Scientist: How does a nanobody grip a beta sheet where exposed hydrophobic and aromatic side chains lie among charged ones? That is the problem posed by small ribosomal subunit protein bS6 from Eubacteriales.

The target is: MRSYETLFVLKPDLDEETTVAAVDKIAELIQQVKGTVEQVSRWGKKRLAYEIQDFREGYYTLILFQGLPETVKELDRVMRLSDGVLRHTIVRRDAD

The starting nanobody is: EVQLVESGGGLVQAGGSLRLSCVASGITVEDSPLAWYRQPPGNERDWVATIFQDTRSYADSVKGRFTVSRDNAKNTLYLQMNSLEPEDTATYYCWDYENKIWGQGTLVTVSS

Colleague: The structures and changes in binding are all computed, not measured. Numbering runs sequentially along each chain, without an antibody scheme. Each candidate is built on and compared with the best so far, the working design.

Scientist: If we introduce T50I/F52Y in the binder's CDR2, should we expect improvement?

Colleague: No, expect a decline. Both positions still touch target W43, and Y52 adds a hydrogen bond to the target's R47 backbone. However, binder W95 loses target E5, and binder D31 loses its salt bridge to R47. Neither mutation can be blamed alone.

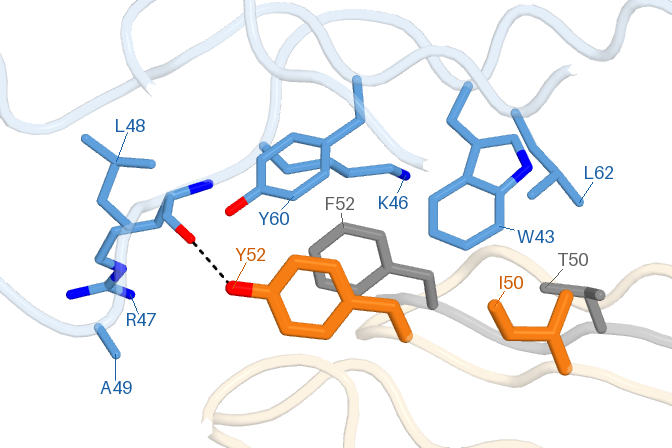
T50I/F52Y near target W43, K46, R47 and Y60, with old side chains gray, new ones orange and target residues blue. Here and below, any dashes link polar atoms that lie close in one sampled model; the discussion ignores those that don't recur across predictions.

Scientist: Is E98W, in CDR3, worth pursuing?

Colleague: Not by itself; predicted binding is about unchanged. Glutamate hydrogen-bonds to target Y60 and pairs with R87, whereas tryptophan spreads across L7, V9, Y60, R87, H88 and T89. The broader packing may only repay the lost polar bonds.

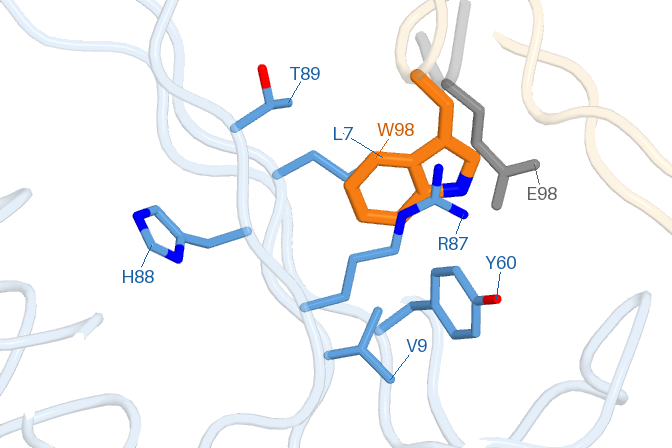
E98W beside target L7, V9, Y60 and R87.

Scientist: Would pairing it with a CDR2 mutation, as S57D/E98W, be a downgrade?

Colleague: No, a predicted upgrade, and it becomes the working design. W98 covers the same patch, and binder K100 gains a hydrogen bond to target T89. Adding S57D makes the difference here, yet serine only grazes target W43, and aspartate Q39 and S41, so its own contacts don't say why.

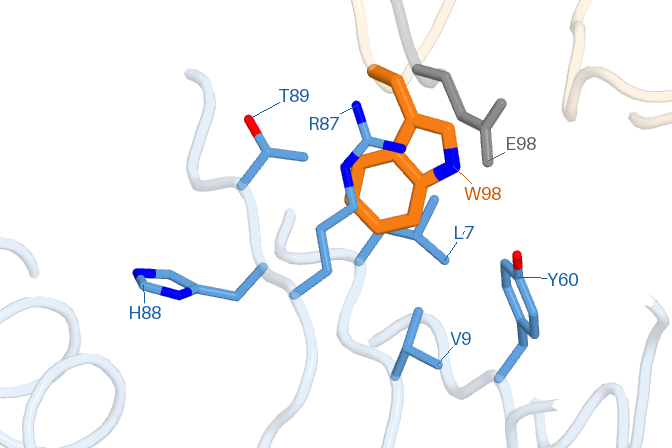
E98W among target Y60, R87, H88 and T89.

Scientist: Should we expect E30W, in CDR1, to help?

Colleague: No, expect no meaningful change. Neither side chain makes lasting contact with the target, so the added ring presumably has nothing to rest against.

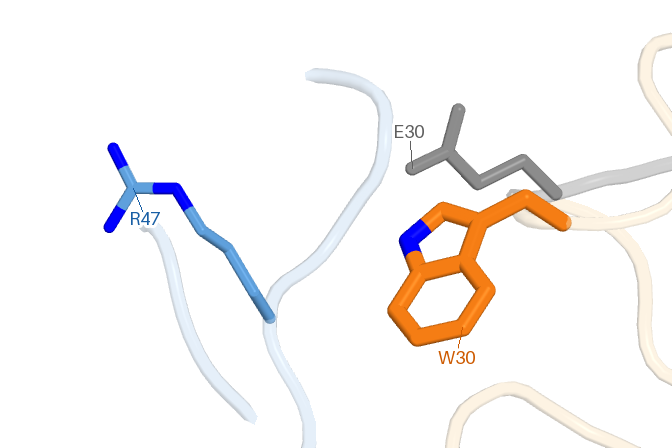
E30W with target R47.

Scientist: Is T55W, in CDR2, worth pursuing?

Colleague: Not for binding, which is predicted to stay level. Threonine touches target W43 and hydrogen-bonds to K46. Tryptophan keeps W43 and exchanges that bond for contact with R42, apparently an even trade.

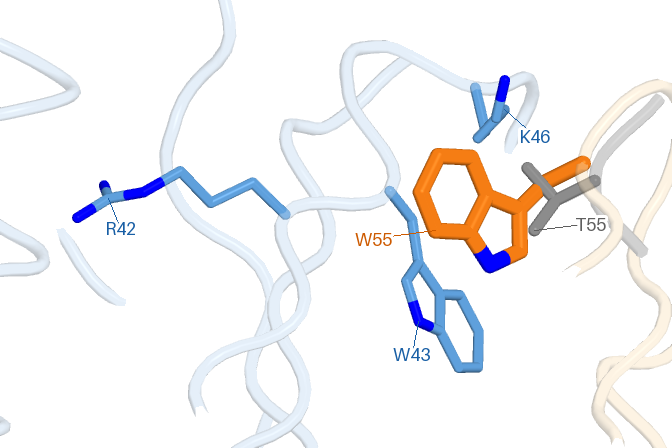
T55W near target R42, W43 and K46.

Scientist: Should T55S/D57S count as a downgrade?

Colleague: No, essentially a lateral move in the predictions, so T55 and D57 stay. S55 preserves threonine's contacts, and S57 hydrogen-bonds to target S41 and W43, while binder P33 and Y97 lose W43. Aspartate at 57 thus seems dispensable in this combination.

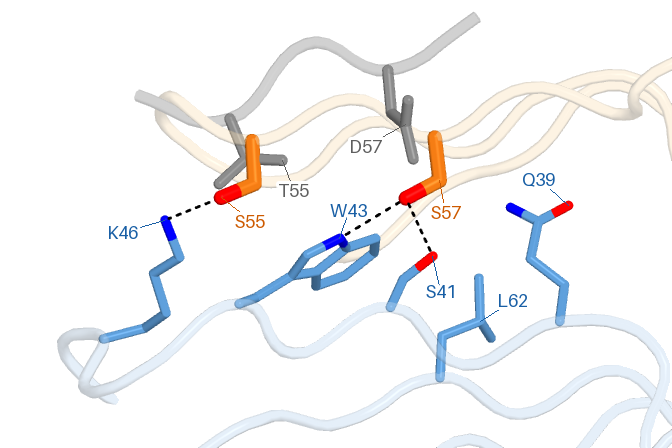
T55S/D57S beside target S41, W43 and K46.

Scientist: If we introduce P33D/D54S, across CDR1 and CDR2, should binding improve?

Colleague: No, expect a steep decline. Proline's packing against target L7 and W43 gives way to a hydrogen bond with Y60, and position 54 loses its salt bridge to target K46. Putting charge beside hydrophobic surface could be costly, as could breaking the ion pair.

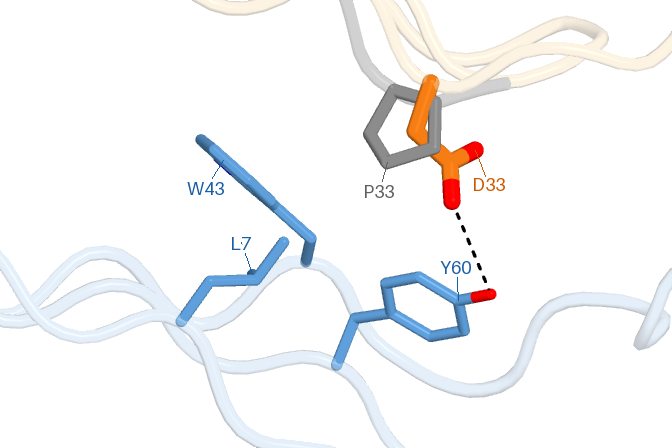
P33D near target L7, W43 and Y60.

Scientist: Is F52I, in CDR2, worth pursuing?

Colleague: Yes, it is predicted to bind better, and it joins the working design. Isoleucine touches target W43, K46 and Y60 just as phenylalanine does, but binder D57 now rests against W43 and hydrogen-bonds to it. The smaller, branched side chain may let the loop settle more snugly.

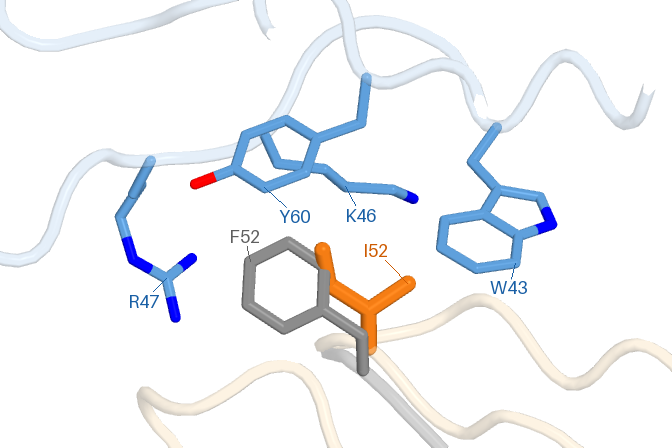
F52I among target W43, K46 and Y60.

Scientist: Would T55Q be a step down?

Colleague: Yes, a predicted downgrade. Glutamine keeps contact with target W43 but loses the K46 hydrogen bond. Tryptophan loses that too without penalty, so the cause may lie in the binder's framework, where Y37 and E44 lose contacts with target R93, S3 and D94.

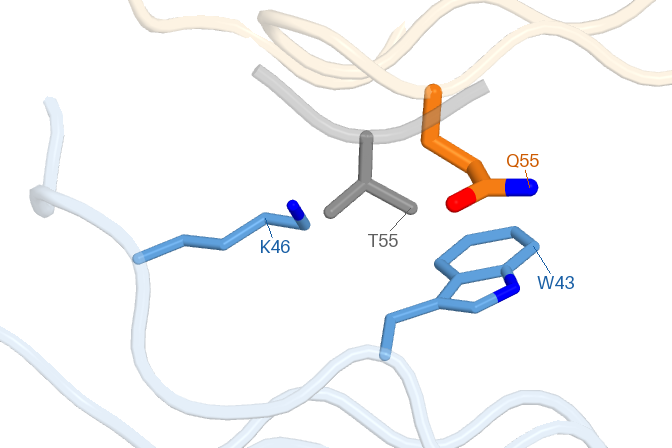
T55Q beside target W43 and K46.

Scientist: Should we expect a gain from Q53E/D57H in CDR2?

Colleague: No, expect a large decline. Position 53 leaves target K46 and R47 for A49. Histidine keeps target W43 and swaps a hydrogen bond with S41 for one with K46, while binder W95 loses its bond to target E5. The two mutations' effects can't be separated here.

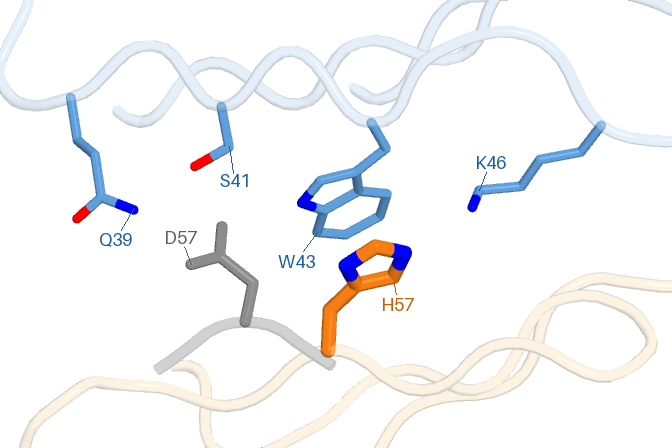
D57H near target S41, W43 and K46.

Scientist: Is I52F/W98H worth pursuing?

Colleague: No, modelled binding is worse. Histidine hydrogen-bonds to target Y60 and touches R87, but abandons the rest of tryptophan's patch. With phenylalanine back, binder D57 loses target W43. That reversal alone could explain the decline, so histidine's share is uncertain.

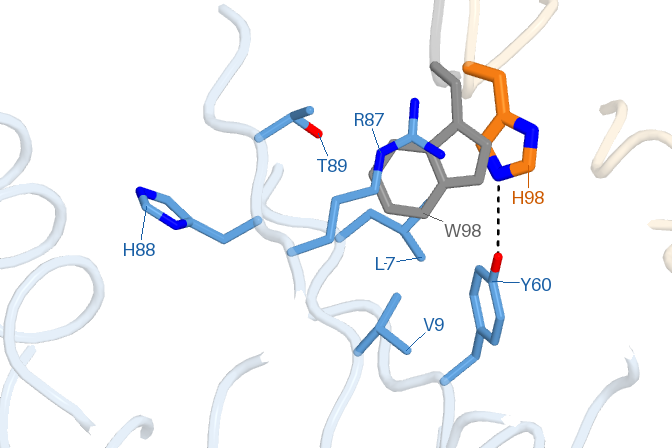
W98H with target L7, V9, Y60 and R87.

Scientist: Should I52F/Q53E be considered a downgrade?

Colleague: Yes, a large one in the predictions. Glutamate gains a salt bridge to target R47, but binder D57 and W95 lose their hydrogen bonds to target W43 and E5. The drop exceeds what undoing F52I suggests, so Q53E probably contributes despite its complementary charge.

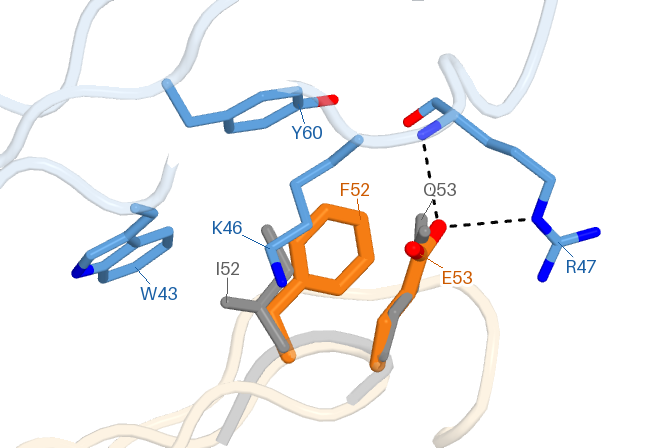
I52F/Q53E beside target W43, K46, R47 and Y60.

Scientist: If we introduce P33Y/Q53E, should the binder improve?

Colleague: No, expect it to fare far worse. In the working design, P33 touches target L7, and Q53 lies against target K46 and R47. This candidate can't be placed reliably, so there are no new contacts to interpret.

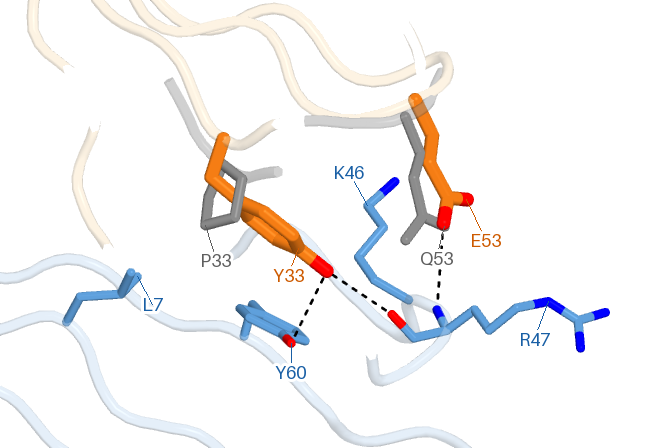
P33Y/Q53E with target L7, K46, R47 and Y60.

Scientist: Is T50V, in CDR2, worth pursuing?

Colleague: No, it is predicted to bind much worse. Valine replaces threonine's hydroxyl with a methyl and still touches target W43. The hydroxyl may matter, though the contacts don't show how.

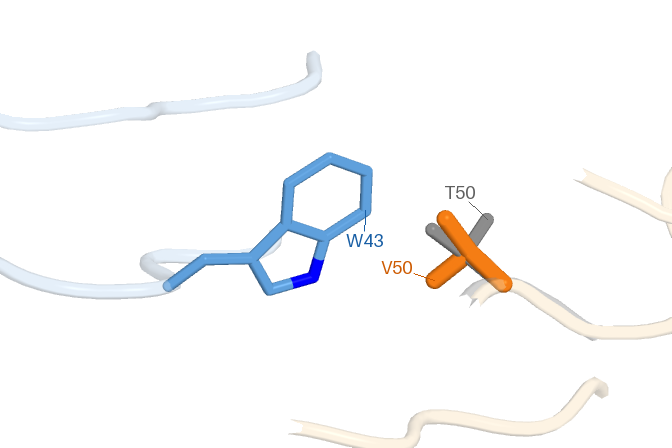
T50V beside target W43.

Scientist: Would W95L/Y97W, in CDR3, be a downgrade?

Colleague: Yes, weaker binding is expected. Leucine keeps target V91 but lacks the ring NH that hydrogen-bonds to E5. W97 keeps target L7 and W43 and adds L62, V91 and T89, yet also leaves E5. Losing those contacts with the glutamate may outweigh the gains.

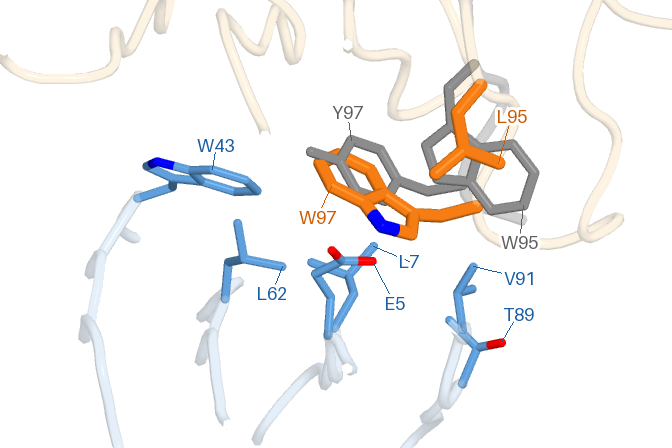
W95L/Y97W among target E5, L7, W43 and V91.

Scientist: Should we expect P33S/Y97F, in CDR1 and CDR3, to improve binding?

Colleague: Yes, improvement is expected, and both enter the working design. Serine gives up target L7 and just brushes Y60. Phenylalanine retains target E5, L7 and W43 and adds L62, which binder W47 now reaches too. Shedding the hydroxyl may suit this hydrophobic patch, but neither mutation earns separate credit.

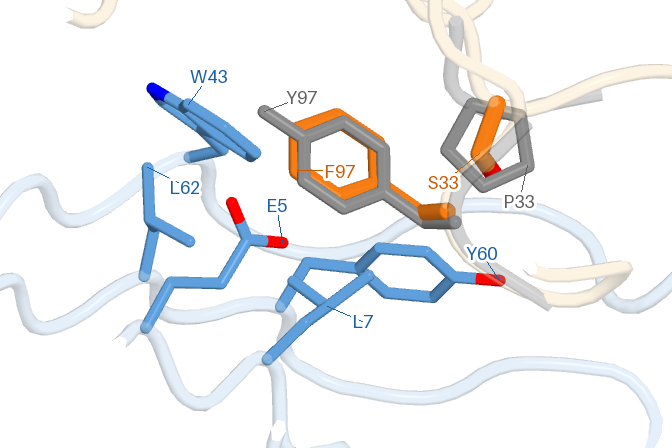
P33S/Y97F near target L7, W43, Y60 and L62.

Scientist: Is T50S worth pursuing?

Colleague: No, predicted binding is far worse. Serine keeps the hydroxyl and the contact with target W43, so the contacts again offer little explanation. Taken with valine, this suggests that threonine's hydroxyl and methyl both matter.

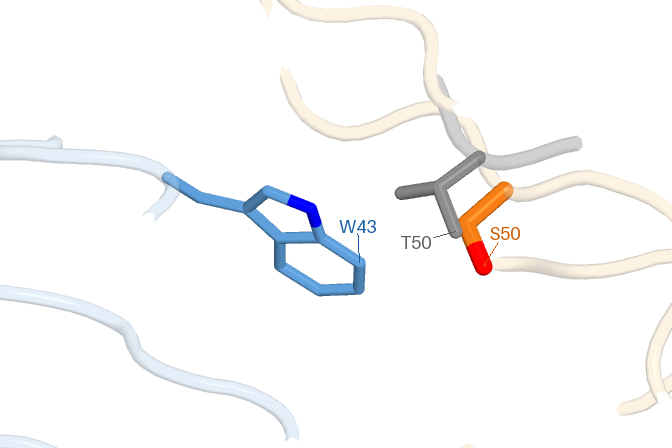
T50S beside target W43.

Scientist: Which design comes out best overall?

Colleague: The one carrying P33S/F52I/S57D/Y97F/E98W, with a confidently modelled interface and far better predicted binding than the start.

Its sequence is: EVQLVESGGGLVQAGGSLRLSCVASGITVEDSSLAWYRQPPGNERDWVATIIQDTRDYADSVKGRFTVSRDNAKNTLYLQMNSLEPEDTATYYCWDFWNKIWGQGTLVTVSS

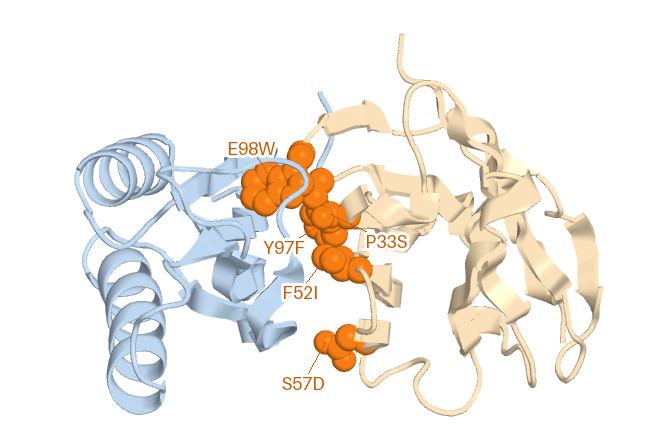
The whole complex, with the target pale blue, the binder pale orange and the side chains of P33S/F52I/S57D/Y97F/E98W as orange spheres.

Scientist: What does this target want from a binder?

Colleague: The predictions favor hydrophobic coverage of the sheet, with aromatics at binder 47, 95, 97 and 98 spanning target L7, V9, L62, L64 and V91. Around target W43, they favor threonine at binder 50 and isoleucine over phenylalanine at 52. Polar partners complete the fit: binder Q53 for the target's R47 backbone, binder D54 for target K46, and binder Y37 and W95 for target E5. Binder 57 accommodates a small polar residue, 30 accepts tryptophan without gain, and 55 tolerates some changes but not glutamine.

They argue against even conservative replacements of binder T50, and against glutamate at 53. Aspartate or tyrosine at 33, serine at 54 and leucine at 95 are also suspect, although each appears only alongside another mutation.